# A nanobody on the DUF4258 domain: reading an interface edit by edit

## The target and its site

The target is a bacterial DUF4258 domain-containing protein, and the sequence used here may be just one domain of it. The binder is a nanobody, a single antibody domain that touches its target mainly through three loops, CDR1, CDR2 and CDR3. Nothing here was measured in a laboratory: the structures are predicted, and each edit's effect is judged from how convincing its predicted interface looks.

Target sequence: MRIIYTRHFCEQLEERKRNSPVPLTIELIEDTIKNPDLVMQDPKYSKREWRIKKVAGRCFKVIVEDMGKEIVAITLMFDRTLRRKGLCR

Starting nanobody: EVQLVESGGGLVQAGGSLRLSCVASGITLSGGNTAWYRQPPGNERDWVATITSRGTYYADSVKGRFTVSRDNAKNTLYLQMNSLEPEDTATYYCWDFDNDIWGQGTLVTVSS

Computed backbone of the complex, before any changes:
């Protein structure tokens, strides 16, 4: 499985690093994409999925498009709604 | 009108099994993200299990004992609960993430 990081993803990563509660390493990002704790369908975009990893009581989310042999990483965030709902305890 | 209605709760002895149902109306569950939560007496609502288009996911406390499933033709979410313990006593709620809608709950009491 090959992961493709778009320019937008890389820009978002640099922005998120400035205020991240934990280090946003390539290891964490790849682990989240490859071995998520939870995968949810994006409610608005049928080709997108949320790959979610529990990190220090928070929901680290990478939004991807899974193309089979390739996964395109679109953006990343710590999802406050999922955390509030208790999915990452 | 959009509704989620849970049923199948009741009194069961420890070690027993119970199957809960959550029937949706006004929305379609197929392809979406739906979950079971439970609220033990005097406690906050806890996540139990989620079903998505990619699979099923469980809280550690119920793994291997509970199974979430969905019958798309009946627009119904199920929770099969096996090897029940007194600690499983709670009101069980289904939740549709996409529409942020809860059912009214069904009470499960597990006696020793």
């Amino acid at each position: 499985m090959r992961i493709i990081y778009t320019r937008h993803f890389c820009e978002q990563l640099e922005e998120r690093k400035r205020n991240s509660p934990v280090p946003l390493t390539i290891e964490l990002i790849e682990d989240t994409i490859k071995n998520p704790d939870l995968v949810m369908q994006d409610p608005k975009y049928s080709k997108r999925e949320w790959r979610i990893k529990k990190v220090a009581g928070r929901c680290f989310k990478v939004i991807v498009e899974d193309m089979g042999k390739e996964i395109v990483a679109i953006t990343l965030m710590f999802d406050r709604t999922l955390r509030r709902k208790g999915l990452c305890r | 009108e959009v509704q989620l209605v849970e049923s199948g709760g009741g009194l069961v002895q420890a070690g027993g099994s119970l199957r809960l149902s959550c029937v949706a109306s006004g929305i379609t569950l197929s392809g979406g993200n739906t979950a079971w939560y439970r609220q033990p007496p005097g406690n906050e609502r806890d996540w139990v299990a989620t079903i998505t288009s990619r699979g099923t996911y469980y809280a550690d406390s119920v793994k291997g004992r509970f199974t979430v499933s969905r019958d798309n033709a009946k627009n119904t979410l199920y929770l099969q609960m096996n090897s029940l313990e007194p600690e499983d006593t709670a009101t069980y709620y289904c939740w549709d993430f996409d529409n942020d809608i809860w059912g009214q709950g069904t009470l499960v009491t597990v006696s020793s």

Residues are numbered sequentially along each chain, not by an antibody scheme.

The site combines greasy and charged surface. Target strand residues Asp37 to Gln41 run through it, with Glu49 and Trp50 on strands nearby. Leu82 and Lys85 come from a helix, while Pro43, Gly86, Leu87 and Arg89 lie in loops. In the starting model, binder Asn33 (CDR1) and Thr52 and Tyr57 (CDR2) hydrogen-bond to the target's strand backbone. CDR3 supplies Phe97, over Met40, Pro43, Trp50 and Leu82, and Trp95 and Asp100, both at Lys85.

## CDR1 and CDR2 along the target strand

The first design pairs p.Gly31Ala in CDR1 with p.Tyr57Leu in CDR2, and it is expected to hurt badly, so the starting nanobody remains the working design. Gly31 has only a marginal contact with target Gln41. Tyr57 does more, packing on Asp37, Leu38 and Val39 while its side chain hydrogen-bonds to the backbone of Val39. The variant has no reliably predicted pose, so its new contacts cannot be read. Leucine is greasy but cannot make that hydrogen bond, a possible reason, though the paired edits cannot be separated.

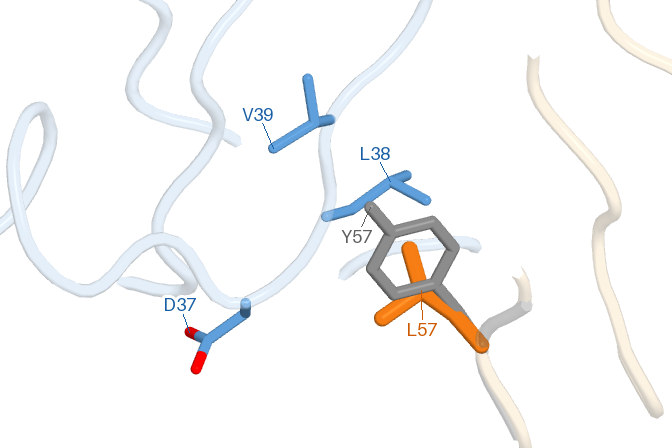
Close-up of p.Tyr57Leu, with the variant laid onto the earlier design's pose, the old side chain in gray, the new one in orange and target residues Asp37, Leu38 and Val39 in blue. The close-ups each come from a single predicted structure, whose polar contacts are dashed; only those that persist from model to model count as bonds in the text.

Next comes p.Arg54His, also in CDR2, which is expected to help and becomes the working design. Arg54 packs on target Val39 and Glu49 and forms salt bridges with Glu49 and Asp66, but it also sits close to the like-charged Arg51. His54 keeps the packing and gives up the salt bridges. Relief from the repulsion by Arg51 may outweigh that loss. Elsewhere, binder Asp98 now packs on target Pro43.

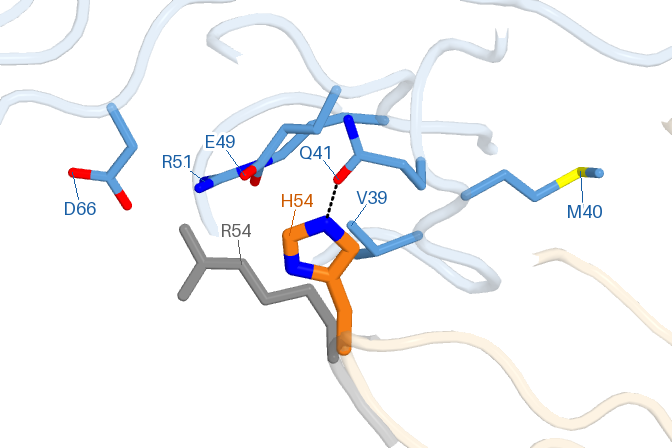
Close-up of p.Arg54His beside target residues Val39, Glu49, Arg51 and Asp66.

## Phe97 in CDR3

With p.Phe97Asn, the new design is expected to hurt badly and is set aside. Phe97 lies against target Met40, Pro43, Trp50 and Leu82, a largely greasy surface. No dependable pose emerges for the variant. Asparagine is smaller and polar, so it probably offers this surface too little in return.

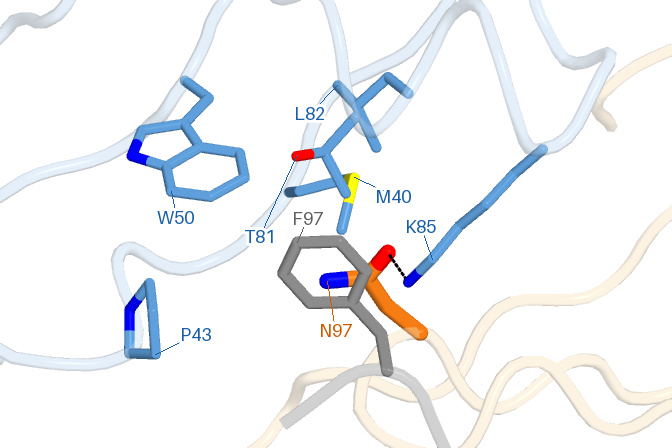
Close-up of p.Phe97Asn near target residues Met40, Pro43, Trp50 and Leu82.

A second edit at this position, p.Phe97Arg, is likewise expected to hurt badly, and the working design stands. Arginine is long enough to reach across the same surface, yet again the predicted pose cannot be trusted. Its positive charge is likely a poor match for greasy neighbors.

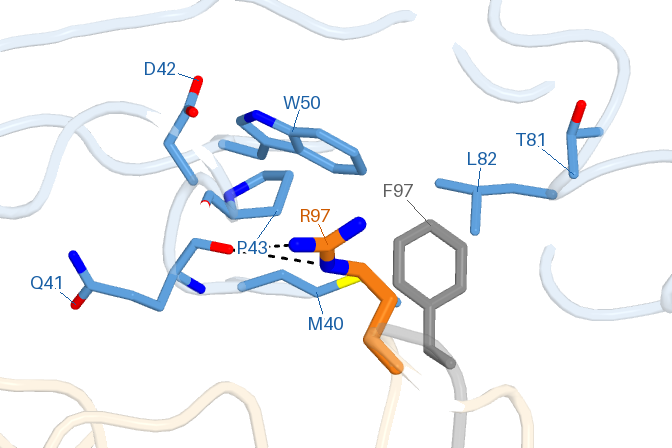
Close-up of p.Phe97Arg near target residues Met40, Pro43, Trp50 and Leu82.

## CDR2 at Val39 and Glu49

Two CDR2 edits, p.Thr52Ala and p.His54Asp, arrive together and are expected to hurt badly; neither is kept. Thr52 packs on target Met40, and its side chain hydrogen-bonds to the backbone of Val39, while His54 packs on Val39 and Glu49. The variant's pose is too uncertain to show what replaces these contacts. Alanine cannot make the hydrogen bond, and aspartate brings a negative charge towards Glu49, so either edit could be to blame.

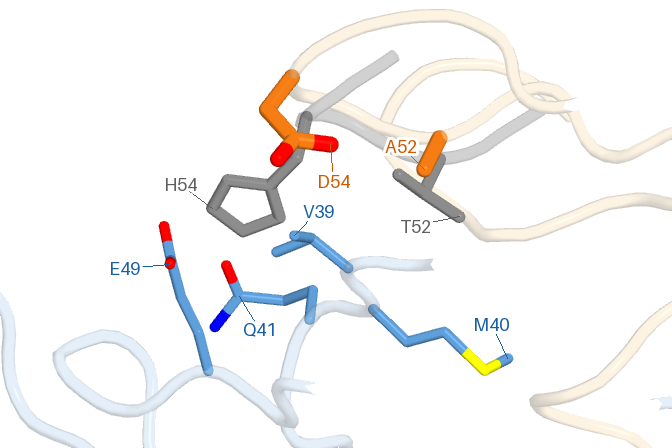
Close-up of p.Thr52Ala and p.His54Asp near target residues Val39, Met40 and Glu49.

On its own, p.Tyr57His is expected to hurt, plainly but less severely than the edits just described, and Tyr57 is retained. This time the pose is readable. His57 still packs on target Asp37, Leu38 and Val39, but the hydrogen bond to the backbone of Val39 is gone. Binder Trp102 also loses its packing on Lys85, while the backbone of binder Arg45 gains a hydrogen bond to Arg89. Histidine's smaller, more polar ring may simply cover this patch less well.

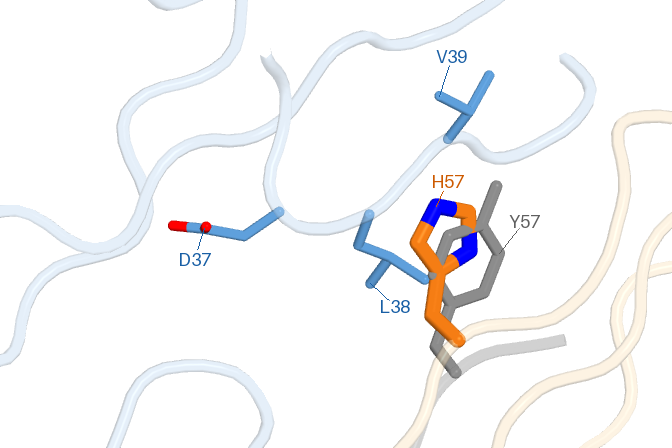
Close-up of p.Tyr57His against target residues Asp37, Leu38 and Val39.

## CDR1 at Met40 and Gln41

Back in CDR1, p.Gly31Gln is combined with p.Asn33Val. The pair is expected to hurt badly, and the working design is unchanged. Asn33 packs on target Met40 and Gln41, and its side chain hydrogen-bonds to the backbone of Gln41. Valine could still pack but has no polar group to make that bond, a plausible reason for the loss. With no confident placement, the contribution of Gln31 remains unknown.

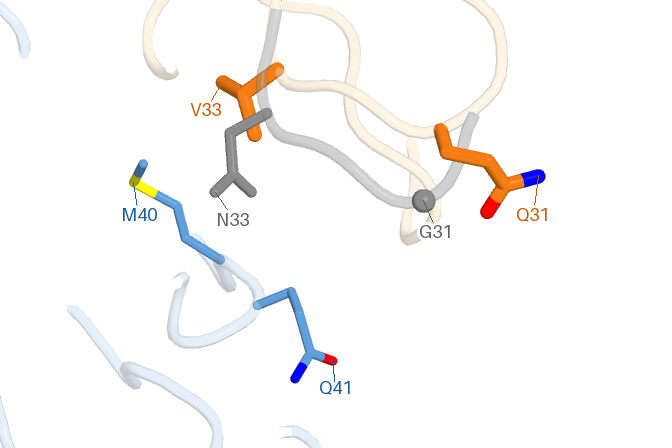
Close-up of p.Gly31Gln and p.Asn33Val near target residues Met40 and Gln41.

The following design joins p.Asn33Gln in CDR1 to p.Asn99Arg in CDR3 and is expected to help, so both edits are carried forward. Gln33 preserves every contact Asn33 had: the packing on Met40 and Gln41 and the hydrogen bond to the backbone of Gln41. Residue 99 has no lasting target contact before or after. The visible changes lie elsewhere. Binder Glu44 gains a salt bridge with target Arg89, and Tyr37 now packs on Gly86 but drops its hydrogen bond to the backbone of Lys85. Tyr57 also loses its hydrogen bond to Val39, so that bond is not essential to a good prediction. The contacts do not reveal which edit deserves the credit.

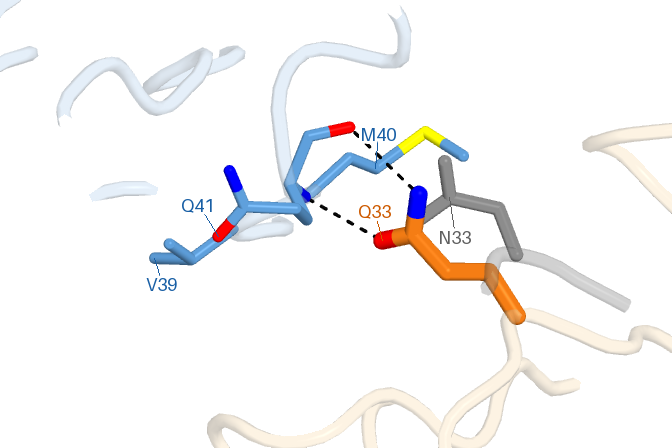
Close-up of p.Asn33Gln near target residues Val39, Met40 and Gln41.

## CDR2 and CDR3 around Leu38 and Lys85

In the updated working design, p.Tyr57His is tried again, now with p.Trp95Ile in CDR3, and the pair is expected to hurt badly. Neither edit is adopted. Tyr57 here packs on target Leu38 and Val39, and Trp95 packs on Lys85. The predicted pose is unreliable. Both edits shrink an aromatic side chain, which may leave less surface covered, but their shares cannot be told apart.

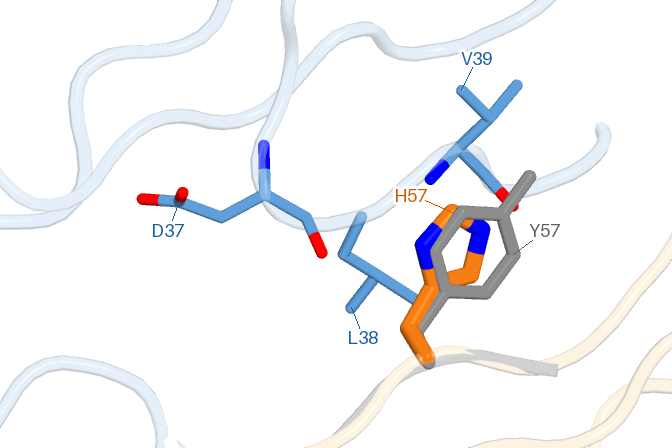
Close-up of p.Tyr57His, with the variant laid onto the earlier design's pose near target residues Asp37, Leu38 and Val39.

Another single edit, p.Tyr57Glu, is expected to hurt badly, and the tyrosine stays. No trustworthy pose survives. Glutamate swaps an aromatic ring for a negative charge, an unlikely partner for Leu38 and Val39, with Asp37 close by.

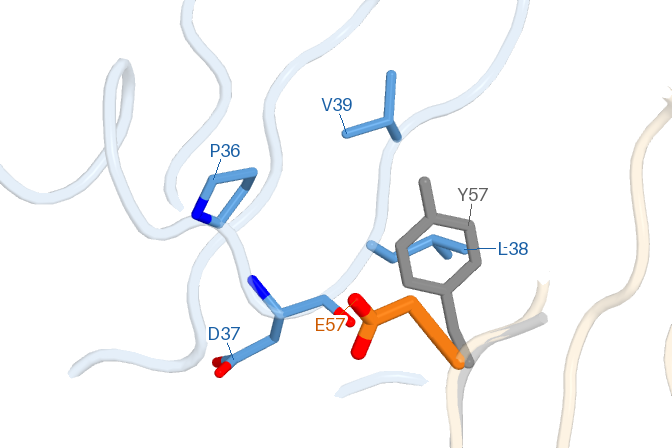
Close-up of p.Tyr57Glu, with the variant laid onto the earlier design's pose near target residues Asp37, Leu38 and Val39.

The design with p.Thr50Ile is also expected to hurt badly and is dropped, even though it places a greasy residue by a greasy one. Thr50 packs on target Leu38; Ile50 makes only slight contact with Leu38 and Met40. Tyr57 recovers its hydrogen bond to Val39, but Glu44 loses both its packing on and its salt bridge with Arg89. Isoleucine's extra bulk may fit poorly here.

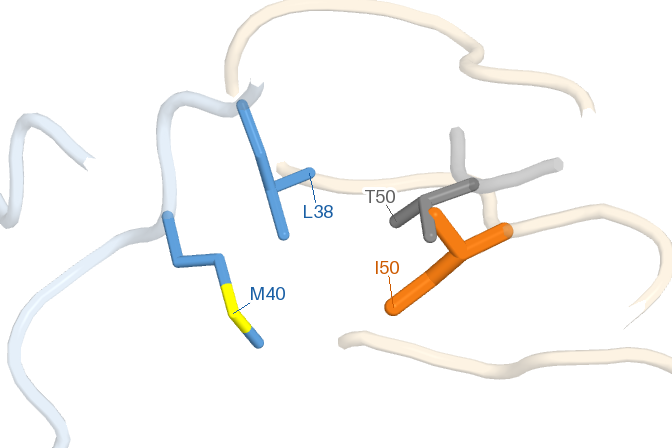
Close-up of p.Thr50Ile near target residues Leu38 and Met40.

## CDR1 at Gln41 once more

Changing the newer CDR1 residue alone, p.Gln33Val is expected to hurt badly, so Gln33 remains. Val33 still packs on target Met40 but loses both its packing on Gln41 and the hydrogen bond to that residue's backbone. Since this edit stands alone, it supports the view that a polar side chain matters here.

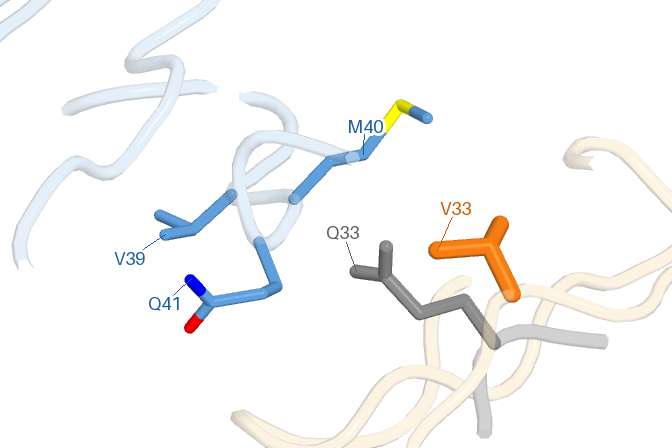
Close-up of p.Gln33Val near target residues Met40 and Gln41.

## Thr50, Trp95 and the Lys85 corner

When p.Thr50Arg and p.Trp95Gly are made together, the result is expected to hurt badly, and the working design holds. Thr50 had packed on target Leu38 and Trp95 on Lys85, but the new pose is too doubtful to interpret. Arginine brings bulk and charge to Leu38, while glycine leaves Lys85 without a side chain to pack on it; either could contribute.

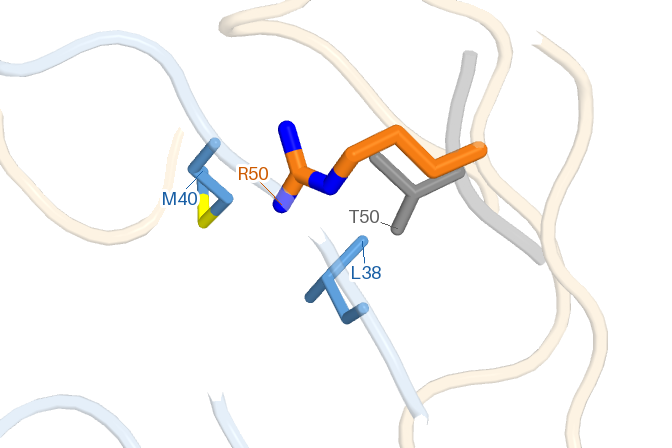
Close-up of p.Thr50Arg, with the variant laid onto the earlier design's pose near target residues Leu38 and Met40.

Tested by itself, p.Trp95Ile is expected to hurt badly, and the tryptophan is kept. Ile95 has no steady contact with the target. Phe97 picks up packing on Lys85 and Leu87, yet this does not rescue the prediction. A broad aromatic side chain probably suits the long, positively charged Lys85 better than a smaller aliphatic one.

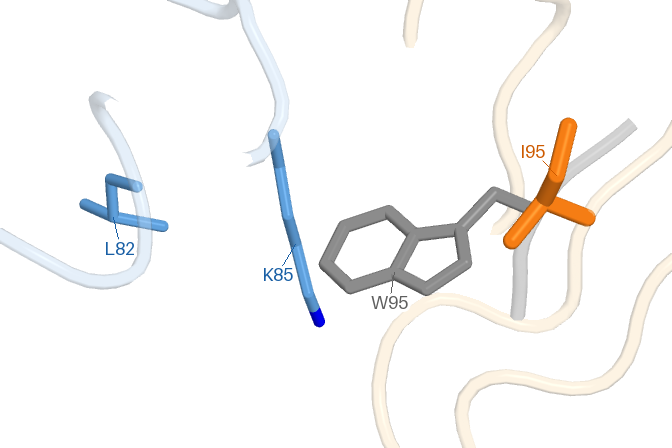
Close-up of p.Trp95Ile near target residues Leu82 and Lys85.

## His54 and Phe97 revisited

One design carries p.His54Tyr and p.Phe97Tyr, and it is expected neither to help nor to hurt appreciably; the working design is left as it was. The binder shifts on the target. Tyr54 packs on Gln41 and Ser46 instead of Val39 and Glu49. Tyr97 keeps Met40 and Trp50, loses Pro43, and gains Leu82 and Lys85, with a hydrogen bond from its own backbone to Lys85. These gains and losses may roughly cancel, though the edits are not separated.

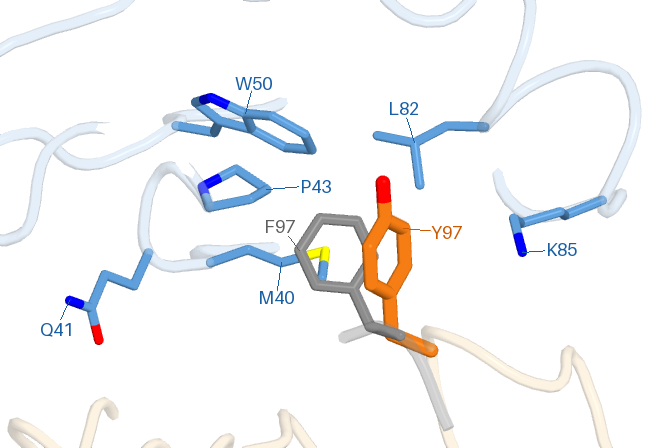
Close-up of p.Phe97Tyr near target residues Met40, Pro43, Trp50, Leu82 and Lys85.

Finally, p.Phe97Trp is expected to hurt badly, so Phe97 stays. Tryptophan is aromatic and greasy too, but the pose is again unreliable. Its larger ring system may be too big for the space beside Met40, Pro43 and Trp50.

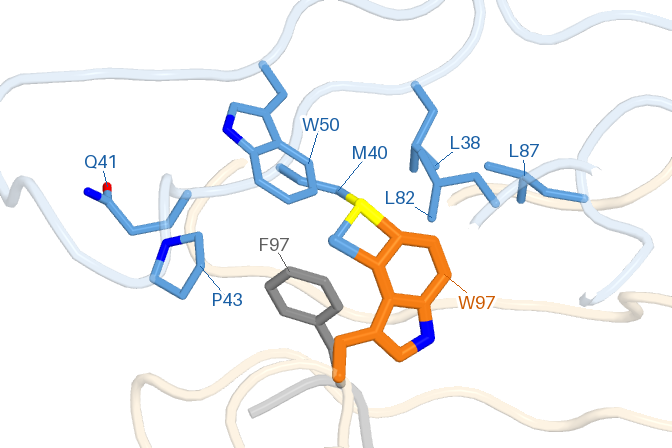
Close-up of p.Phe97Trp near target residues Met40, Pro43, Trp50 and Leu82.

The best design overall therefore carries p.Asn33Gln, p.Arg54His and p.Asn99Arg, and it is predicted to be far better than the starting nanobody.

Final nanobody: EVQLVESGGGLVQAGGSLRLSCVASGITLSGGQTAWYRQPPGNERDWVATITSHGTYYADSVKGRFTVSRDNAKNTLYLQMNSLEPEDTATYYCWDFDRDIWGQGTLVTVSS

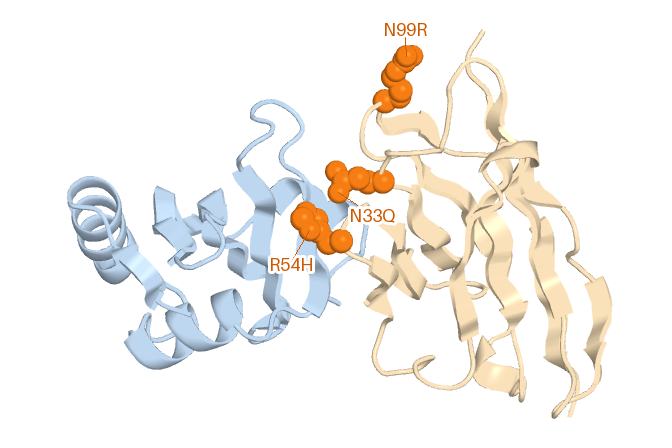
The whole final complex, with the target in pale blue, the binder in pale orange and the side chains that differ from the start shown as orange spheres.

## What this target wants from a binder

The predictions favor a binder that lines the Leu38 to Gln41 strand with a mix of packing and hydrogen bonds. At position 33, they favor a polar side chain that can reach the backbone of Gln41; valine fails there alone and in a pair. At 57, tyrosine is preferred over leucine, histidine and glutamate, although leucine was tried only alongside another edit. Position 50 seems to want something as compact as threonine, since isoleucine alone and arginine in a pair both fare badly. Thr52 looks useful for its bond to Val39, but it was tested only together with a change at 54.

Over Met40, Pro43 and Trp50, the predictions favor phenylalanine at 97. Asparagine, arginine and tryptophan all look poor, while tyrosine is tolerated alongside Tyr54. At Lys85, they favor tryptophan at 95, with the salt bridge from Asp100 as untested support. Glu44 and Asp46 offer negative charge to Arg89, also without a direct test. At 54, histidine is favored over arginine near Arg51, and aspartate near Glu49 is a risk, though it was never tried alone.

The broader lesson is to match size as well as character: a greasy side chain on a greasy patch can still be the wrong shape, and one lost hydrogen bond need not spoil a design.